# Fitting a minibinder to a TonB C-terminal domain-containing protein

A surface that mixes nonpolar side chains with charged ones sets a binder two tasks: to cover the greasy patches, and to compensate any polar group that loses its water in the process. The site on this target, a TonB C-terminal domain-containing protein from Flavobacteriaceae, posed both. Its strands displayed a methionine among basic residues, while a neighbouring stretch of helix and loop offered valines, a proline, charged side chains and exposed backbone.

Target sequence: MNKIILLYFMLLTTIAFAQDIEEINSELPRTEENVDIPFAVVENPPIYEGCQELNGNIAKKNCFSKLIAKHVSKKFNINISDSLGLPSGRIKINTMFKVNKKGEIADVRARAPHPKLEEEAIRVIQLIPKMYAPAMHRGRPVATNYSFPIVFNVVGTMTPTDTIANKKPIIKKEK

Starting binder, 63 residues: EYPFDKEYAENWANSQVLYLAGGELPEDEVIDAFELFTPEEKKYIIKVFKENGYDPSFLEEYL

Predicted structure:
């Protein structure tokens, strides 16, 4: 009866020792253990929920990108752009985030022409659910970097002749 | 605008150099993400590339 409990304690202690070794290795920033792996080169992409049934890594990468774009299209409150005094024309928000070794979204950054657009992009990306599975590289779970633009058009609320009825921005993923 | 984030820029740059030097990452993918960084971060990234022996000239036109 107590021998099974002792085995669990020994397994727990070995896990703790492995963690200590990994912490020491994290002081060596140029190894694969210490860096995130770019999405373009990772052997197995993170698997977005709903992409797990697809065959092959190309299909899973494309599905990931599509579902990221769909999530952003659904969640991004484009109406905030109406009150920001943006110039008419194409607006681009650059974004980057990490999918960590647990498949969770982390380290979100956005760059936009206005800080309120950056805040909204970050908010929306932080709402992306945990992946079905993390990225895998050389047989190990890995963190991966992903970047993409959010693109939409502002139809002018310019000067006193602002009578244009079609002021709806369009969110597009471009790449 | 972002504040200068040395650790963020360094971690990203070390990752890019590692996979560029191994021939696994095309330079075009690096350029797209490089434009996300602030001017100060971009200069720091260039320094990291040089310190690691990877020629950063392909990024310098995007400074």
């Amino acid at each position: 009866m107590n021998k099974i409990i002792l085995l669990y304690f020994m397994l727990l202690t070995t896990i703790a020792f492995a963690q200590d070794i990994e912490e020491i290795n994290s002081e060596l920033p140029r190894t694969e253990e210490n860096v995130d792996i770019p999405f373009a080169v990772v052997e197995n992409p993170p698997i977005y929920e709903g992409c797990q049934e697809l065959n092959g890594n190309i299909a899973k990468k494309n599905c990931f990108s599509k579902l990221i774009a769909k999530h952003v299209s659904k969640k991004f409150n484009i109406n905030i752009s109406d009150s920001l005094g943006l110039p008419s024309g194409r607006i681009k928000i650059n974004t980057m985030f990490k999918v960590n070794k647990k498949g969770e979204i982390a380290d979100v950054r956005a760059r936009a022409p206005h800080p309120k657009l950056e805040e909204e992009a970050i908010r929306v990306i932080q709402l992306i659910p945990k992946m079905y599975a993390p990225a895998m590289h050389r047989g190990r779970p890995v963190a991966t970097n992903y970047s993409f633009p959010i693109v939409f058009n502002v139809v002018g609320t310019m000067t006193p002749t602002d009578t244009i009825a079609n002021k709806k921005p369009i969110i597009k993923k471009e790449k | 605008e972002y504040p200068f984030d040395k650790e963020y820029a360094e971690n990203w740059a070390n990752s890019q150099v590692l996979y560029l030097a191994g021939g696994e990452l095309p330079e075009d993918e690096v350029i797209d993400a490089f434009e996300l960084f602030t001017p100060e971060e971009k200069k720091y990234i260039i320094k990291v590339f040089k310190e690691n022996g990877y020629d950063p000239s392909f990024l310098e036109e995007y400074l």

All structures and all shifts in binding described here were computed, and none was confirmed by measurement.

In the starting model, binder residues Y8, W12, L36 and F37 gathered around target M96, while binder S15, L18, Y19 and L25 lay along the target segment from E32 to V41. Each step changed the working design, meaning the best binder up to that point.

## 1. N11M

Binder N11, in helix 1, only grazed target N34, V35 and D36. In the N11M variant, the binder's predicted hold on the target was weaker. The variant could not be placed reliably, so the cause was uncertain, but a long nonpolar side chain may have been a poor neighbour for the target's exposed backbone.

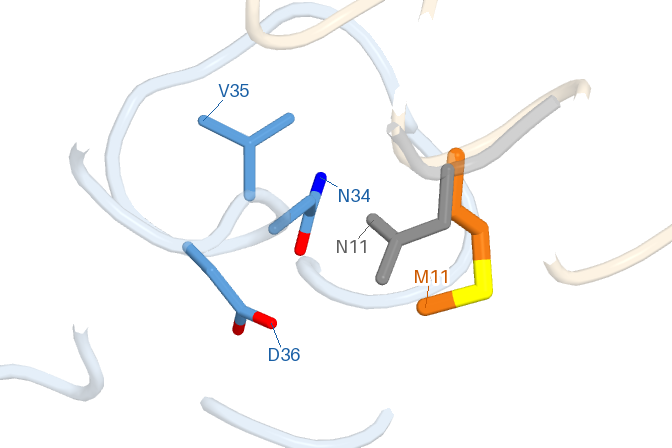
N11M overlaid on the earlier pose near target N34, V35 and D36, with the old side chain gray, the new one orange and target residues blue. The close-ups each come from a single predicted structure, whose polar contacts are dashed; the text goes by what most predictions agree on, which may be fewer bonds.

## 2. N11R/S15L/L18F

These changes replaced the lightly engaged binder N11, the S15 that touched target V35 and hydrogen-bonded to the D36 backbone, and the L18 that rested on target E32. Predicted binding moved downward. No dependable pose emerged. Each replacement added bulk to helix 1, suggesting crowding, although this step could not single out a cause.

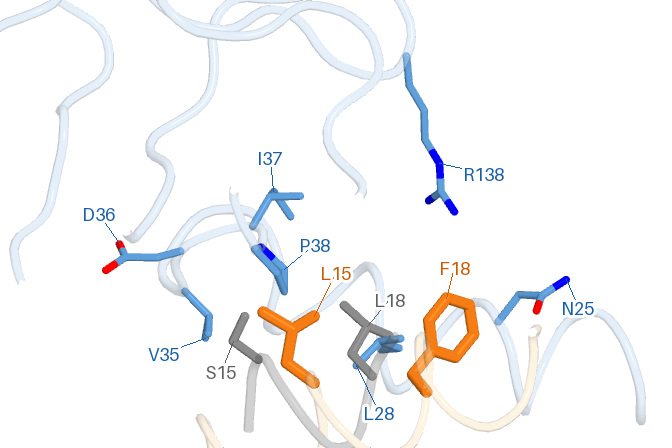
S15L and L18F, with target residues including V35, D36, I37 and P38.

## 3. L25M/L36W/N52W

Binder L25 lay against target P38 and V41; binder L36 covered target N94, T95, M96, R109 and R111; and binder N52 hydrogen-bonded to target R30. The computed verdict on L25M/L36W/N52W was neutral for binding, and the changes were not kept.

In a shifted pose, binder M25 and W36 retained the old partners, and W36 added hydrogen bonds with the target's N94 backbone and R111. Binder E35 gained a salt bridge to target K92, but W52 let go of the target. Gains and losses may have cancelled.

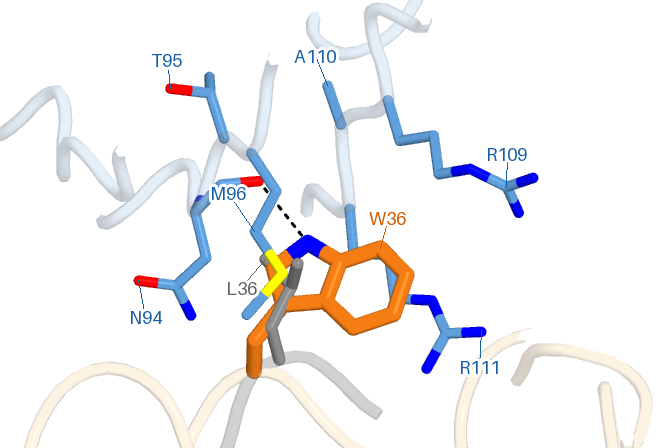
L36W beside target N94, T95, M96, R109, A110 and R111.

## 4. L18A

This change trimmed the binder leucine that leaned on target E32. The L18A variant showed essentially unchanged binding in the prediction and was set aside. The pose shifted, leaving A18 in faint contact with target P38, A40 and V41. The leucine's bulk therefore seemed dispensable.

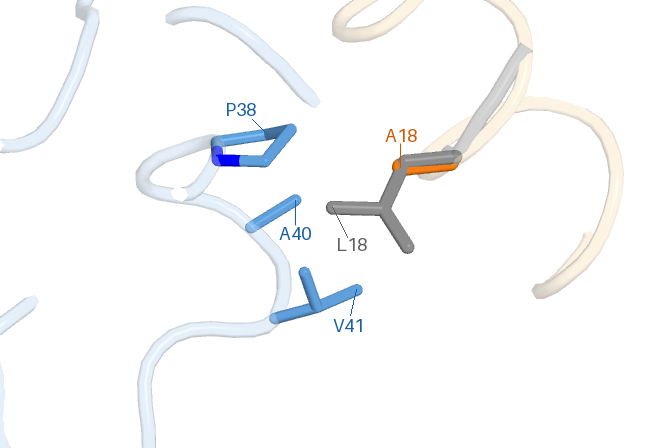
L18A near target P38, A40 and V41, with the old binder overlaid on the new pose.

## 5. S15L

Binder S15, which sat against target V35 and hydrogen-bonded to the D36 backbone, was now changed alone. With S15L, the modelled binder appeared to bind less tightly. Its placement was uncertain. Leucine is larger than serine and lacks a hydroxyl, so crowding or a lost hydrogen bond was a plausible cause, perhaps in step 2 as well.

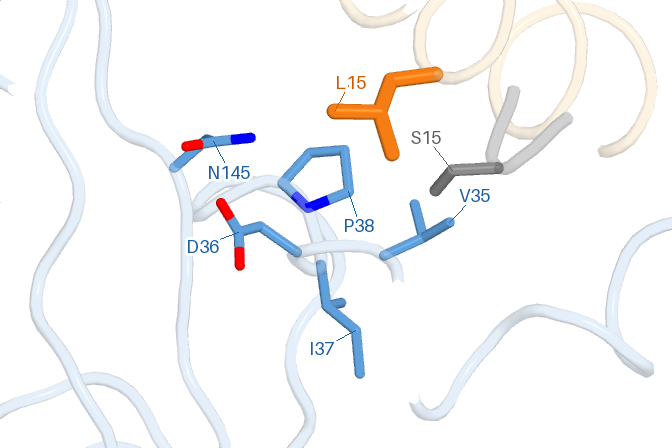
S15L beside target V35, D36, I37, P38 and N145.

## 6. Y2W

Binder Y2, in the N-terminal loop, lay against target R109 and R111 and hydrogen-bonded to the A110 backbone. In the Y2W variant, the predicted hold was about the same, and tyrosine stayed. W2 touched the same target residues without the hydrogen bond, and binder W12 lost contact with target M96. The broader ring may have offset those losses.

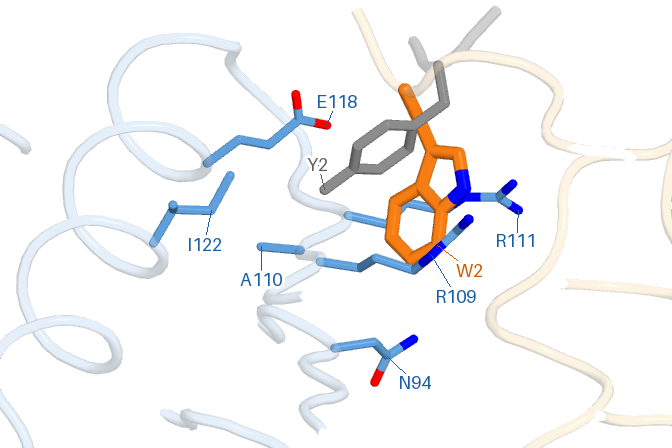
Y2W, with target residues including R109, A110 and R111.

## 7. W12Y/L18F/L25M

Binder W12 touched target M96, binder L18 touched target E32, and binder L25 touched target P38 and V41. For W12Y/L18F/L25M, the direction of predicted binding was downward. The model yielded no trustworthy arrangement. L25M had been tolerated in step 3, which cast some suspicion on the aromatic replacements, but neither was tested alone.

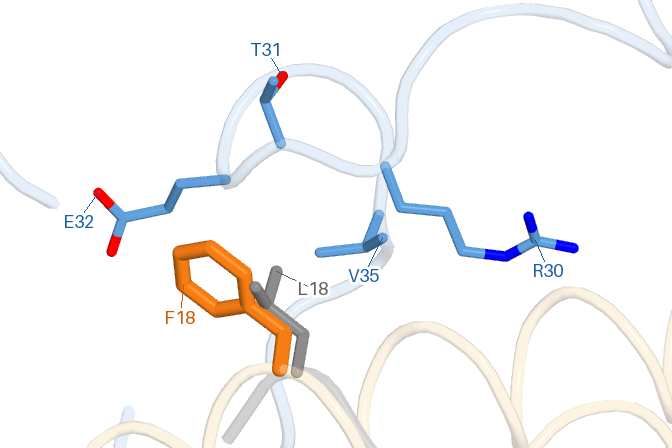
L18F beside target R30, T31, E32 and V35.

## 8. S15H/Y19K/E41M

Besides binder S15, with its bond to the target backbone, this step changed Y19, which hydrogen-bonded to target E32 and covered I37, P38 and V41. It also changed binder E41, the salt-bridge partner of target R109. The combination was computed to be destabilizing for binding. New contacts could not be assigned. Disturbing these polar pairings while removing an aromatic ring offered several possible causes.

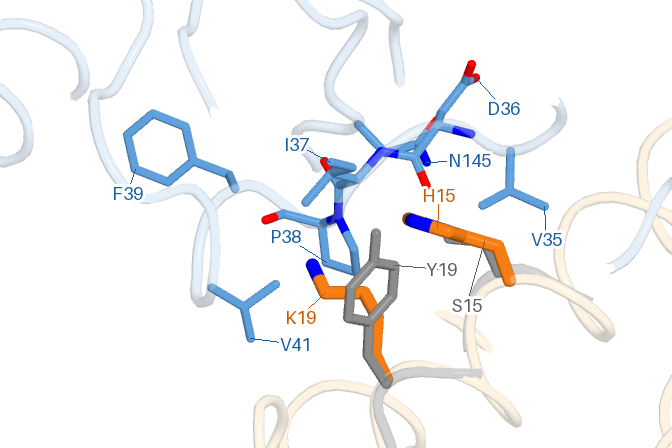
Y19K and S15H overlaid on the earlier pose, with target residues including V35, D36, I37, P38 and V41.

## 9. D32L

Binder D32, in helix 2, had no persistent partner on the target. The D32L variant showed much the same predicted binding, so aspartate remained. L32 reached target S147, but a leucine against a small polar residue probably buried too little nonpolar surface to matter.

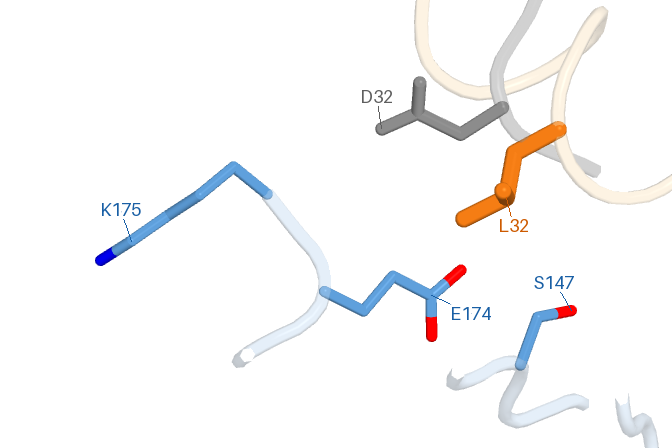
D32L near target S147, E174 and K175.

## 10. E29W/E35R/E41K

Of these binder glutamates, E29 made no lasting contact, E35 brushed target N94 and R111, and E41 paired with target R109. With E29W/E35R/E41K, the binder appeared in the prediction to bind about as tightly, and the changes were dropped.

The pose, however, was different. Binder W29 skimmed target N34 and V35, while R35 and K41 found no steady partners. The result thus said little about the value of the E41 salt bridge in the original arrangement.

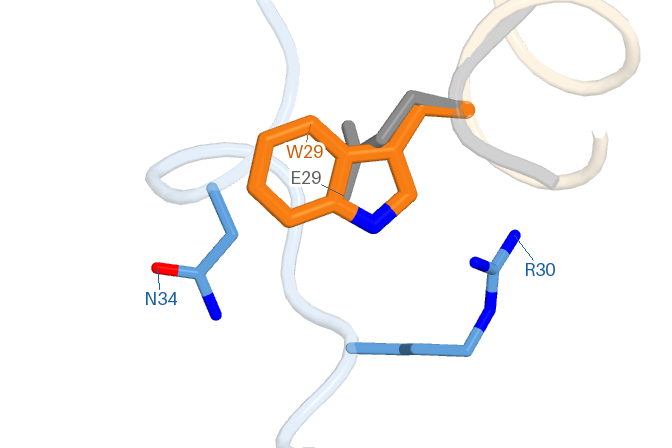
E29W near target R30 and N34, with the old binder overlaid on the new pose.

## 11. Y8R/E35N/F37D

Binder Y8 lay on target M96 and R109, binder F37 also met M96, and binder E35 lightly touched target N94 and R111. In the Y8R/E35N/F37D variant, the predicted hold was weaker. No pose was well supported. Exchanging aromatic rings for charges probably stripped the methionine of its nonpolar cover, and binder R8 may have repelled target R109.

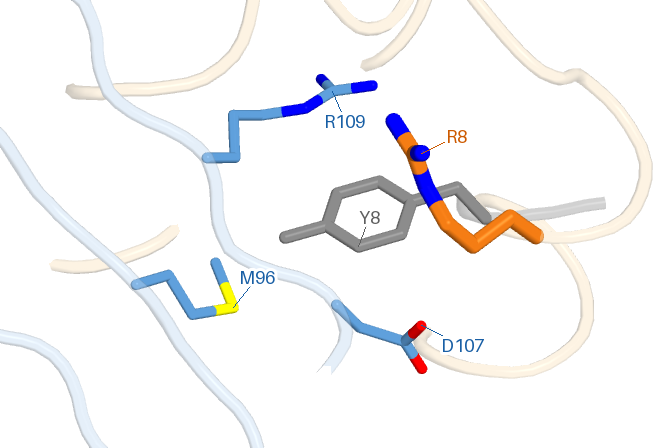
Y8R overlaid on the earlier pose beside target M96, D107 and R109.

## 12. Y2R/L25H/L36R

Binder Y2 and L36 both contacted target R109 and R111, with L36 also spanning target N94 to M96, while binder L25 met target P38 and V41. Under Y2R/L25H/L36R, predicted binding went down. The complex was poorly defined. Arginines facing target arginines and a polar histidine on a nonpolar patch were both plausible liabilities.

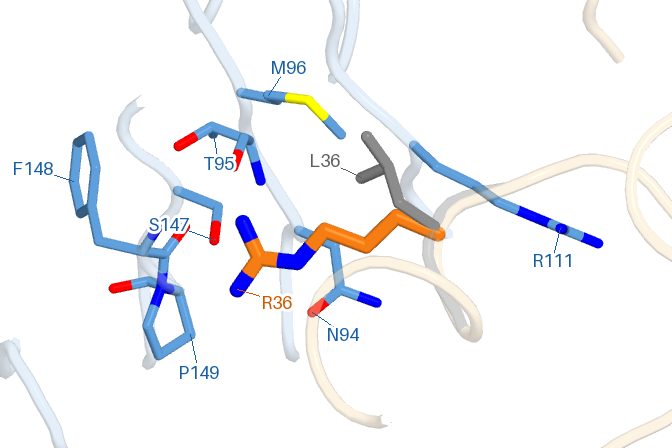
L36R overlaid on the earlier pose, with target residues including N94, T95, M96 and R111.

## 13. E24K

Binder E24, in the loop after helix 1, made only glancing contact with target V41. The computed verdict on E24K was strongly stabilizing for binding, and this variant replaced the starting binder as the working design.

K24 settled against target V41, presumably through its methylene chain. That modest contact did not explain so large a gain. Reversing a charge on a very acidic binder may also have improved longer-range electrostatics.

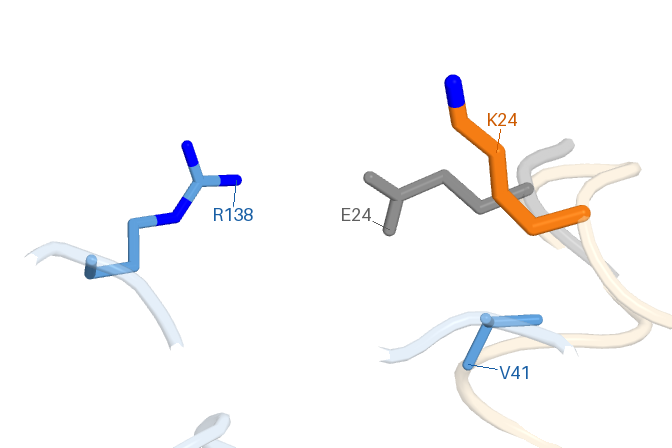
E24K with target V41 and R138.

## 14. Y8F

This change removed only the hydroxyl of binder Y8, whose side chain rested on target M96 and R109. The Y8F variant showed greatly reduced binding in the prediction. It had no reliable pose, and the earlier contacts did not account for the size of the loss. Since the variant carrying Y8R had also fared worse, the position may need both a ring and a polar tip.

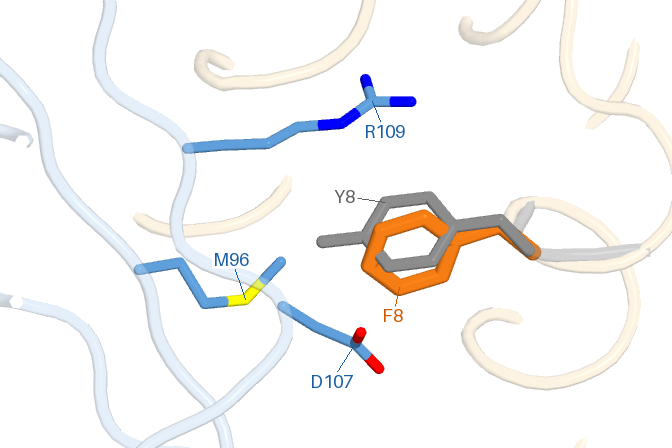
Y8F overlaid on the earlier pose beside target M96, D107 and R109.

## 15. E10D

Binder E10, in helix 1, had no stable contact with the target. With E10D, the modelled binder appeared to bind more tightly, and the change joined E24K in the working design.

D10 lay against target R30 and formed a salt bridge with it, and binder E7 paired with the same arginine. Binder N11 now touched target V35 and hydrogen-bonded to the D36 backbone, although binder W12 lost target M96. Because the charge was unchanged, the benefit probably came from geometry, with the shorter side chain letting helix 1 sit more favorably.

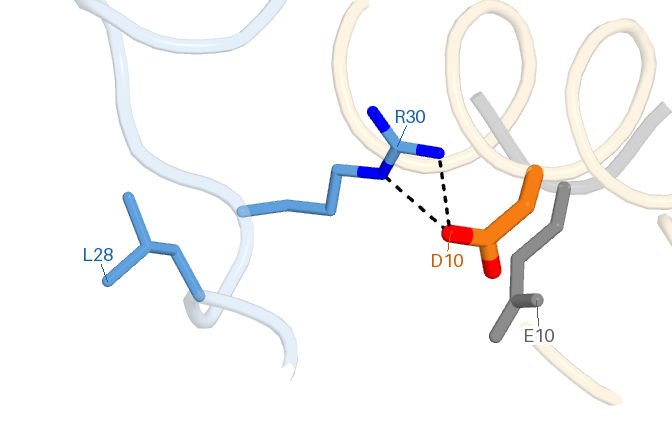
E10D with target L28 and R30.

## 16. E1R/Q16V/L36I

Binder E1 had no regular partner, and binder Q16 just reached target P38 and N145. Binder L36 covered target N94 to M96 and R109 to R111. In the E1R/Q16V/L36I variant, the predicted hold was stronger, and all three changes were carried forward.

Binder R1 lay on target P115 and formed a salt bridge with target E118, whereas V16 made no lasting contact. Binder I36 kept target N94, T95, M96 and R109 but released A110 and R111. Binder W12 regained target M96, and binder D32 paired with target K92 while touching N94. The new charge pairs and the repacking may both have helped, but no single change could be credited.

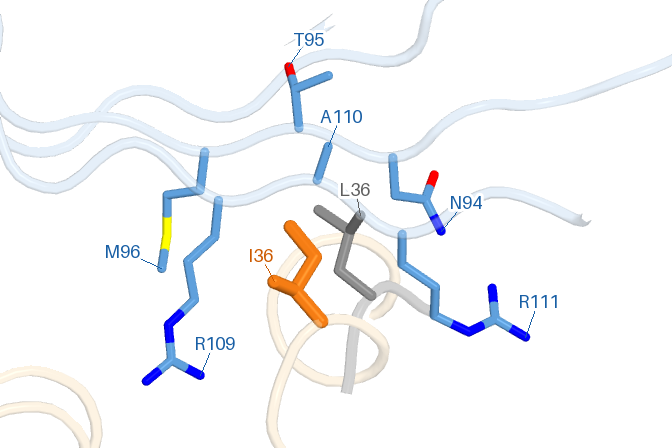
L36I beside target N94, T95, M96, R109, A110 and R111.

## 17. G53L

Binder G53 occupied a loop with no steady contact to the target. For G53L, predicted binding moved in neither direction to any clear degree, and glycine was retained. L53 likewise found no partner, and binder R1 lost its contact with target P115. The added side chain apparently had nothing to engage.

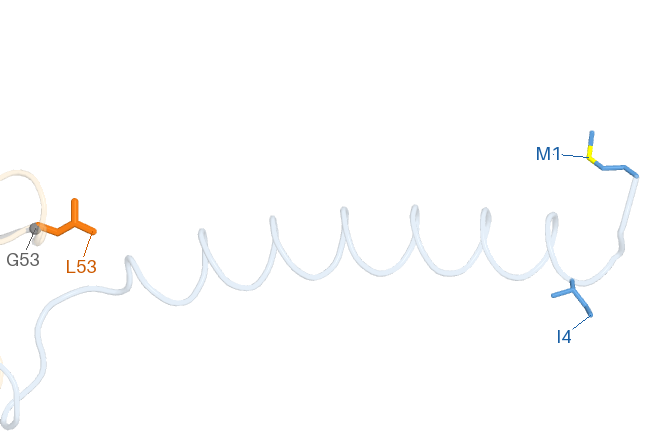
G53L with target M1 and I4.

## The resulting design

The best design was that of step 16, carrying E1R/E10D/Q16V/E24K/L36I. It was predicted to bind far better than the starting binder, and its interface was modelled with confidence.

Final sequence: RYPFDKEYADNWANSVVLYLAGGKLPEDEVIDAFEIFTPEEKKYIIKVFKENGYDPSFLEEYL

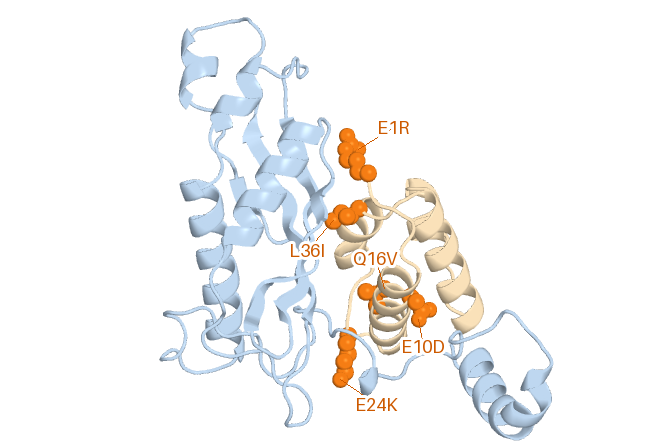
The whole final complex, with the target pale blue, the binder pale orange and the side chains that differ from the start as orange spheres.

## What this target wants from a binder

The predictions favored an aromatic and aliphatic cover for target M96, supplied by binder Y8, W12, I36 and F37. At binder position 8, tyrosine was strongly preferred to phenylalanine. Position 36 accommodated leucine and, alongside other changes, isoleucine or tryptophan. Position 2 accepted either tyrosine or tryptophan against target R109.

Along the target's V35 to V41 loop, the models favored small polar side chains, binder N11 and S15, to bond with the backbone. Binder Y19 and L25 covered the loop's nonpolar side chains, with Y19 also bonding to target E32. Lysine in place of glutamate at binder position 24 gave the largest predicted gain, although its contact with target V41 was not among those of the final interface.

Around this centre, the favored design matched charges: binder E7 and D10 with target R30, binder D32 with target K92, binder E41 with target R109, and binder R1 with target E118. Reach seemed to matter as well as sign, since aspartate outperformed glutamate at binder position 10.

Added nonpolar bulk at binder positions 32 and 53 brought no predicted benefit. The predictions argued against large side chains at binder positions 11 and 15, against removing the Y8 hydroxyl and, on the evidence of combined changes only, against putting charges in place of the binder's aromatic and aliphatic contact residues.